# Antibody Fv design against a Novosphingobium nuclear transport factor 2 family protein

Target, from an unclassified Novosphingobium (possibly one domain of the protein): MIGAKRDSVCGRRYSGGNTKGERLMPVTTEDYVAIADHLARYCWHVDEGNEEGWIALWAEDAVFAGVTPEPVQGREALRQIVRMGQASGPGKTRHVAANLMCDYQGGRDRVHASYYNYVTNWADGAKMTVMAMSKAQLVRSGEGWLIQRQDSAMLVA

Starting Fv, numbered sequentially along each chain (H: heavy, L: light; target residues have no prefix): VH: QVQLVQSGAEVVKPGASVKVSCKASGYKFLMYPLHWVRQAPGQGLEWIGSIFFVFLGSNYAQKFQGRATLTVDTSISTAYMELSRLRSDDTAVYYCTRADIFSKRTADVWGKGTTVTVSS VL: DIVMTQTPLSLSVTPGQPASISCKSSQSLLDSNGLDYLSWYLQKPGQSPQSLIYKASNRASGVPDRFSGSGSGTDFTLKISRVEAEDVGVYYCGQLDGLRITFGSGTKVEIK

Every structure and binding outcome here is computed, and nothing has been measured.

## CDR-H2 and the edges of the interface

What H:G57Y with L:S32A produces is weaker predicted binding than the starting design, the initial running best. H:G57 in CDR-H2 grazes S88, and L:S32 in CDR-L1 hydrogen-bonds to E76. The mutant adds a ring at one site, removes a hydroxyl at the other and has no reliable pose. Either change could be responsible.

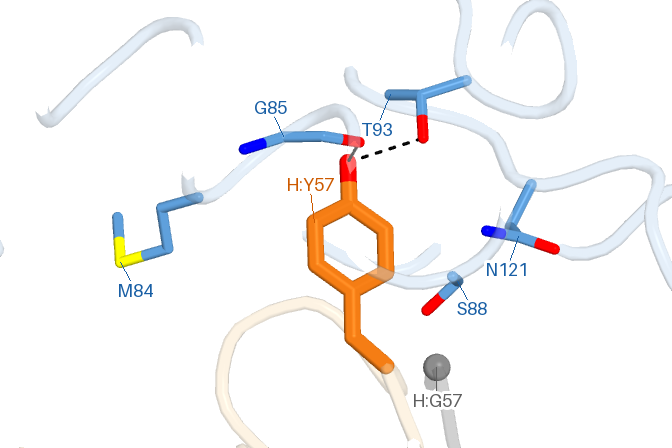
H:G57Y near M84, S88 and N121, with the old side chain gray, the new one orange and target residues blue. Only one of the repeated predictions is pictured each time, with dashes for its possible hydrogen bonds; only those that persist from model to model count as bonds in the text.

Versus the running best, H:G57I with H:R105Y is predicted to bind worse. A branched side chain replaces the glycine, and tyrosine replaces the CDR-H3 arginine that rests against Q80. The complex is again too uncertain to yield contacts.

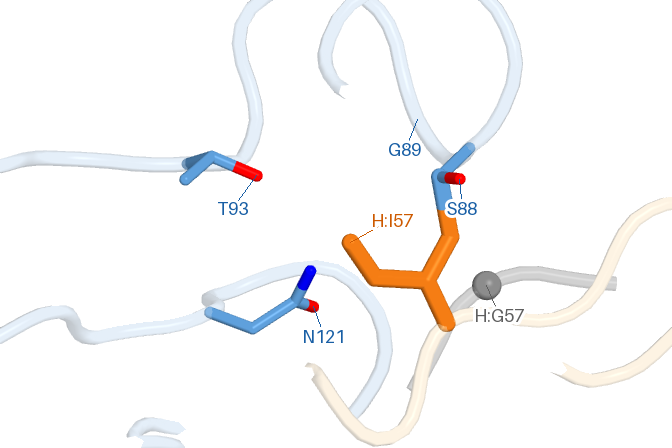
H:G57I near S88, G89, T93 and N121.

A first look at H:N59L suggests it is binding-neutral in the model, and it is not kept. The asparagine in CDR-H2 hydrogen-bonds to the A87 backbone, whereas leucine makes no lasting contact. H:V54 gains packing on M154 but loses its backbone bond to T129, and H:F55 loses contact with G85 and its backbone bond to N121. These hydrogen bonds appear dispensable at this stage.

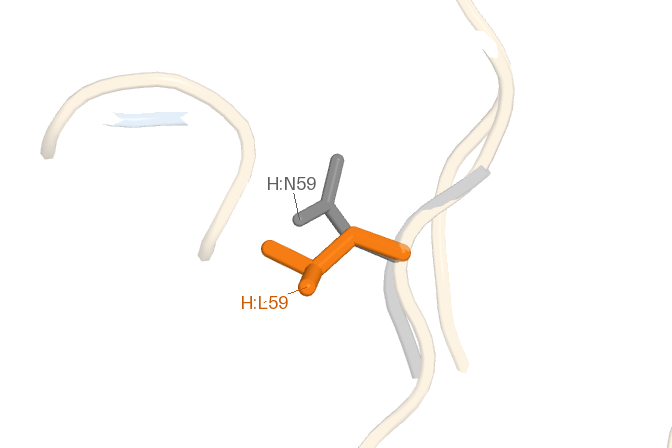
H:N59L, with the old binder overlaid on the new pose and no target residue near enough to draw.

Modeling suggests that, with H:L30V and H:K104T, the binder retains its affinity, and the running best stands. Valine in CDR-H1 keeps leucine's contact with V156 and adds M154. Neither lysine nor threonine at H:104 engages the target consistently, so both sites seem to have some latitude.

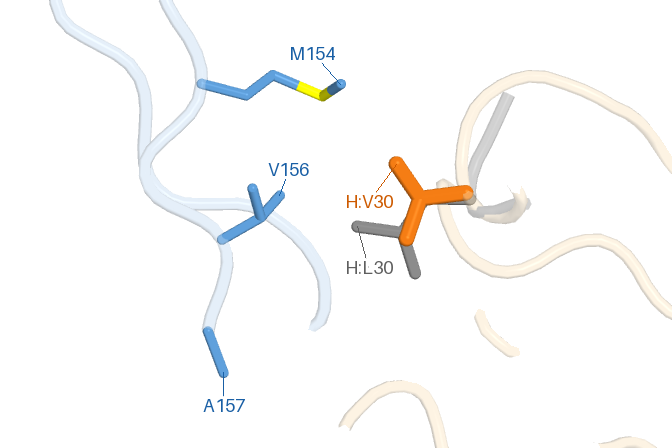
H:L30V beside M154, V156 and A157.

In the H:G57K plus H:R105G mutant, predicted recognition is poorer than in the running best. It puts a long, charged side chain near S88, removes the one lying against Q80 and cannot be placed with confidence. Aromatic, branched and charged replacements for H:G57 have now all fared worse. The loop may need glycine's small size or flexibility, but a second mutation confounds every case.

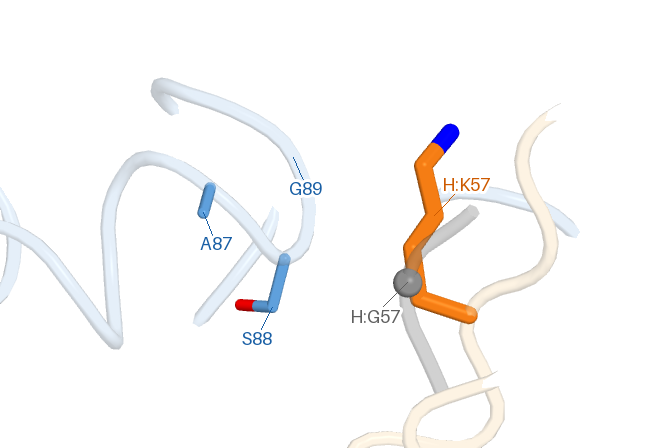
H:G57K near A87, S88 and G89.

What H:F55E with L:S32Y produces is weaker predicted binding. H:F55 in CDR-H2 packs against M84, G85, S88 and T93, and its backbone bonds to N121. A carboxylate in that sheltered spot is plausibly costly, though tyrosine may also disturb the light chain's bond to E76. No dependable pose emerges to distinguish the two.

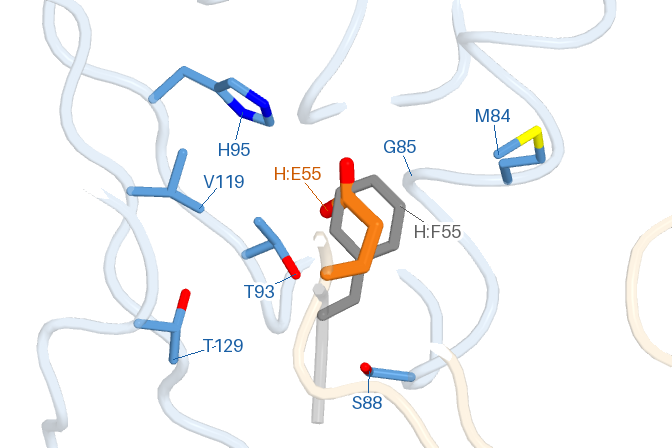
H:F55E among M84, G85, S88 and T93.

## The target's G66–P69 loop and the CDR-L3 contact

Versus the running best, H:M31N is predicted to bind far better, and it is carried forward. Methionine in CDR-H1 lies against V67, P69 and M154. Asparagine packs on V67 and T68 and hydrogen-bonds to the backbone of G66 and T68. A short amide suits a loop with exposed peptide groups, and these directional bonds probably help fix the pose.

CDR-H2 adjusts as well: H:F53 gains M154, H:V54 gains V67 and H:F55 gains I81. Meanwhile H:F55 leaves S88, and the backbone bonds to T129 and N121 disappear.

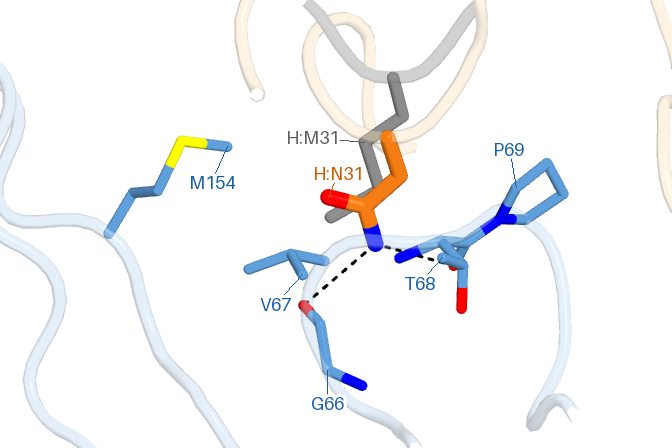
H:M31N beside G66, V67, T68, P69 and M154.

H:F52Y with L:G98L seems to help predicted binding, and this mutant becomes the running best. In CDR-H2, phenylalanine's packing on M84 gives way to a tyrosine hydrogen bond with the V67 backbone. In CDR-L3, a glycine that only brushes Q80 becomes a leucine lying across R83, M84 and A87 on the target's helix. Both the polar link and the added nonpolar surface could contribute.

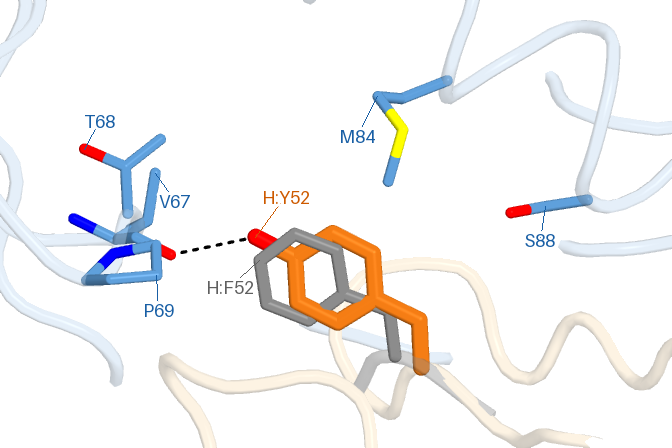
H:F52Y near V67, T68, P69 and M84.

Modeling suggests that, with H:Y32P and L:L99Y, the binder loses much of its affinity. H:Y32 packs on P69 and L:L99 on A87, while the mutant has no reliable pose. Proline removes a ring and could distort the backbone next to H:N31, and tyrosine could crowd the helix. Their effects cannot be separated.

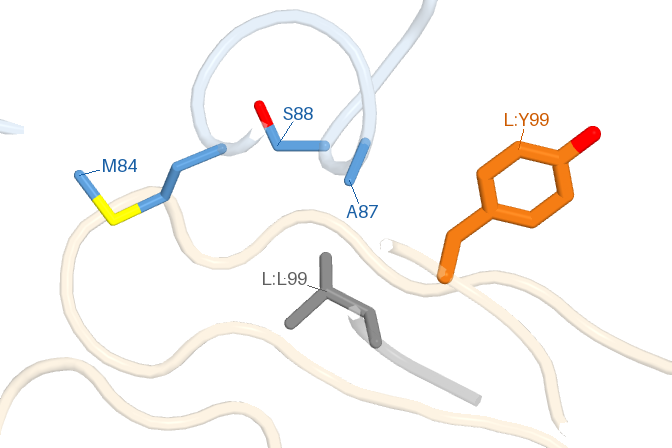
L:L99Y beside M84, A87 and S88.

## Along the target's Q80–S88 helix

In the H:I101R mutant, predicted recognition is far poorer than in the running best. Like isoleucine, arginine at this CDR-H3 position packs on M84, and it adds a hydrogen bond to Q80. However, L:L98 loses its contact with M84. The new bond probably cannot pay for bringing a long, charged side chain into a hydrophobic cluster.

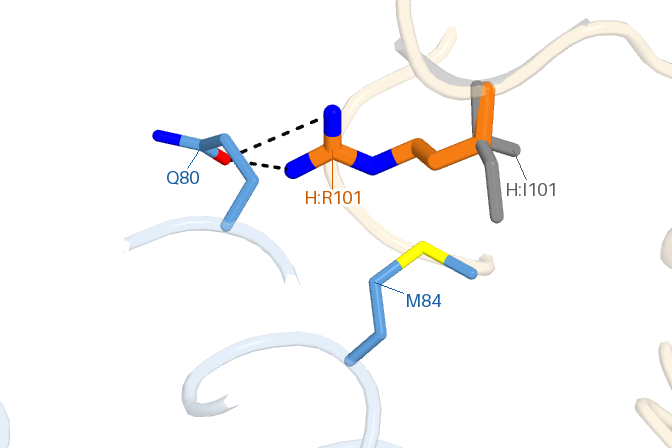
H:I101R beside Q80 and M84.

What H:F102K produces is much weaker predicted binding. This CDR-H3 phenylalanine sits between loop and helix, touching T68, P69, V72, Q80, I81 and M84. With lysine, the model finds no convincing complex. The ring is likely an anchor that a flexible, charged side chain cannot replace.

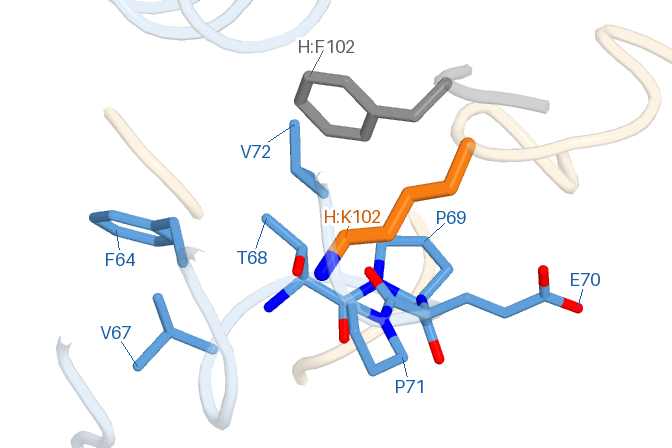
H:F102K overlaid on the earlier design's pose, near T68, P69, E70 and V72.

Versus the running best, H:N59W is predicted to bind worse. By now the asparagine only skims A87 and S88, whereas tryptophan packs on both and hydrogen-bonds to the A87 backbone. These contacts do not explain the loss. Since leucine was tolerated in an earlier background, the size of the indole may be the problem.

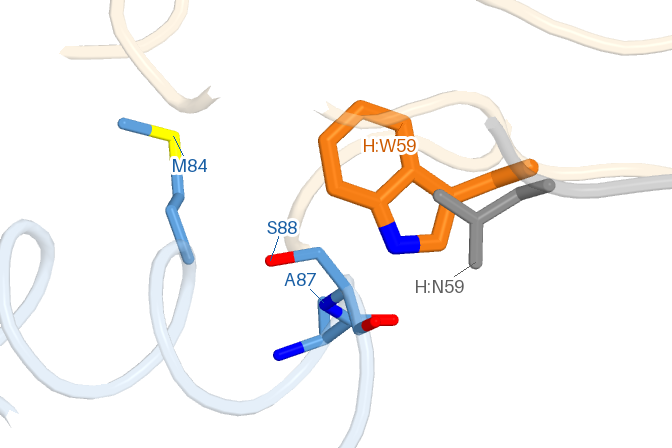
H:N59W near M84, A87 and S88.

## The target's strands and the flanks of CDR-H3

H:L56V with H:S103Y seems to help predicted binding, and both are carried forward. Leucine in CDR-H2 rests on T129, while the shorter valine nestles against V119, N121, M128 and V130 and forms a backbone bond to N121. H:F53 also reaches M128, so the loop may sit more snugly on the strands. In CDR-H3, serine's hydrogen bond to E70 is exchanged for tyrosine's bonds to the P71 and Q73 backbone. Neither mutation is tested alone.

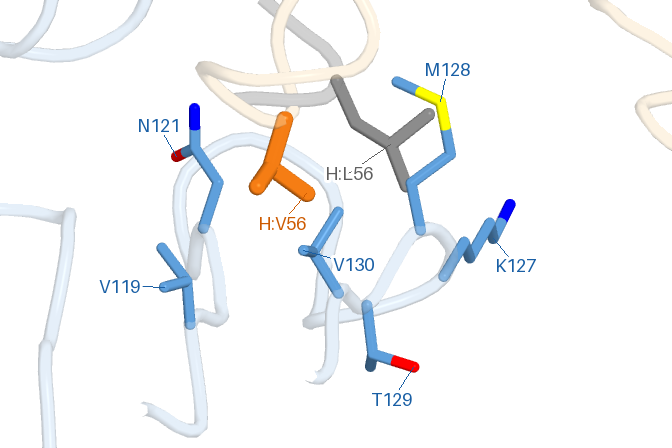
H:L56V among V119, N121, M128, T129 and V130.

Modeling suggests that, with H:I101L and L:S32G, the binder retains its affinity, and the running best is unchanged. Leucine packs on M84 as isoleucine does, consistent with a preference for an uncharged aliphatic side chain. L:S32 has only a marginal contact with E76 by now, so glycine gives up little. Elsewhere, H:L30 gains contact with V156.

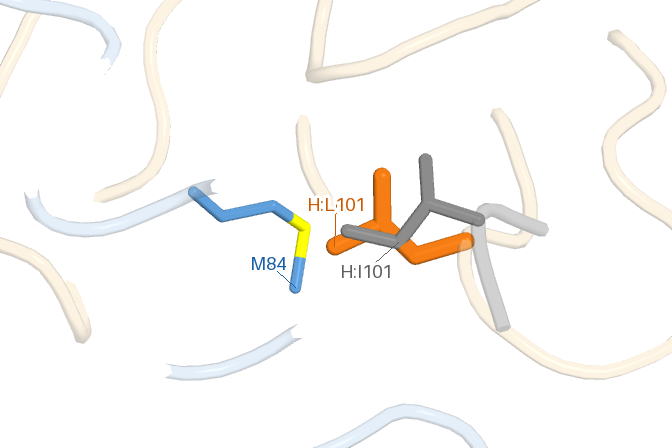
H:I101L beside M84.

In the H:R105F mutant, predicted recognition is far poorer than in the running best. Arginine and phenylalanine both make only glancing contact with Q80. H:F53 loses M128 and L:L99 gains A87, which hardly accounts for so large a drop. Together with the earlier tyrosine and glycine mutants, this hints that arginine supports the shape of CDR-H3 or its electrostatics.

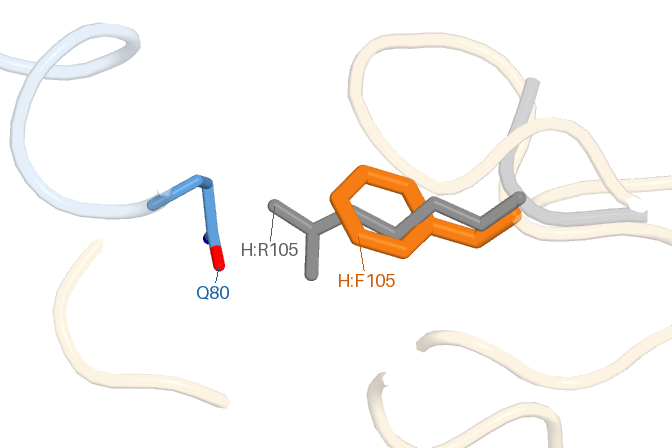
H:R105F beside Q80.

What H:V54A produces is tighter predicted binding, and it is kept. Alanine preserves valine's contacts with V67 and M154. H:F55 gains T68, L:L98 gains A87 and H:N59 bonds to the A87 backbone again. In exchange, H:F102 leaves M84 and H:Y103 loses its bonds to P71 and Q73. The smaller side chain may let CDR-H2 settle more comfortably, and those tyrosine bonds appear unnecessary.

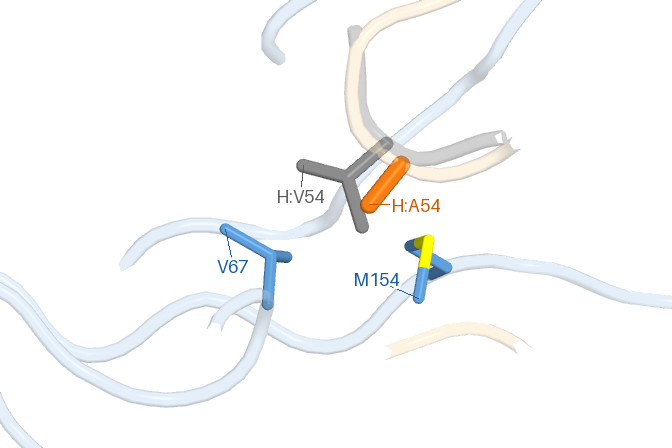
H:V54A beside V67 and M154.

## What this target wants from a binder

The overall best design carries H:M31N, H:F52Y, H:V54A, H:L56V, H:S103Y and L:G98L. It has a confidently modeled interface and is predicted to bind far better than the start.

Final sequence: VH: QVQLVQSGAEVVKPGASVKVSCKASGYKFLNYPLHWVRQAPGQGLEWIGSIYFAFVGSNYAQKFQGRATLTVDTSISTAYMELSRLRSDDTAVYYCTRADIFYKRTADVWGKGTTVTVSS VL: DIVMTQTPLSLSVTPGQPASISCKSSQSLLDSNGLDYLSWYLQKPGQSPQSLIYKASNRASGVPDRFSGSGSGTDFTLKISRVEAEDVGVYYCGQLDLLRITFGSGTKVEIK

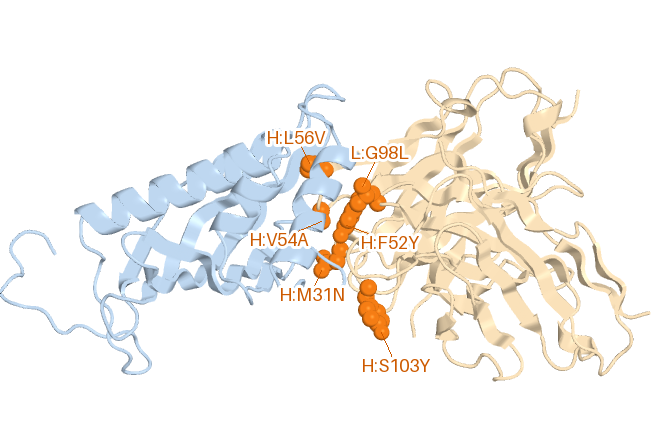
The final complex, with the target pale blue, the binder pale orange and side chains that differ from the start as orange spheres.

At the target's G66–P69 loop, the predictions favor a short polar side chain that bonds to the backbone. H:N31 does this and gives the largest gain traceable to one mutation. Beside it, H:Y32 covers P69 and the ring of H:F102 bridges loop and helix.

Along the helix, they favor hydrophobic packing around M84: aromatics at H:52 and H:55, isoleucine or leucine at H:101, and leucines at L:98 and L:99. H:Y52 ends up packing on M84 without its earlier bond to V67. Toward the strands, compact side chains do well, with alanine at H:54 against V67 and M154, and valine at H:56 against V119, N121 and M128–V130.

The predictions argue against positive charge at H:101 or H:102, tryptophan at H:59 and replacing H:R105. On the less certain evidence of paired mutations, they also favor keeping H:G57 and avoiding glutamate at H:55, proline at H:32 and tyrosine at L:99. Added contacts alone are a poor guide, as H:I101R and H:N59W each gain a hydrogen bond yet lose predicted affinity.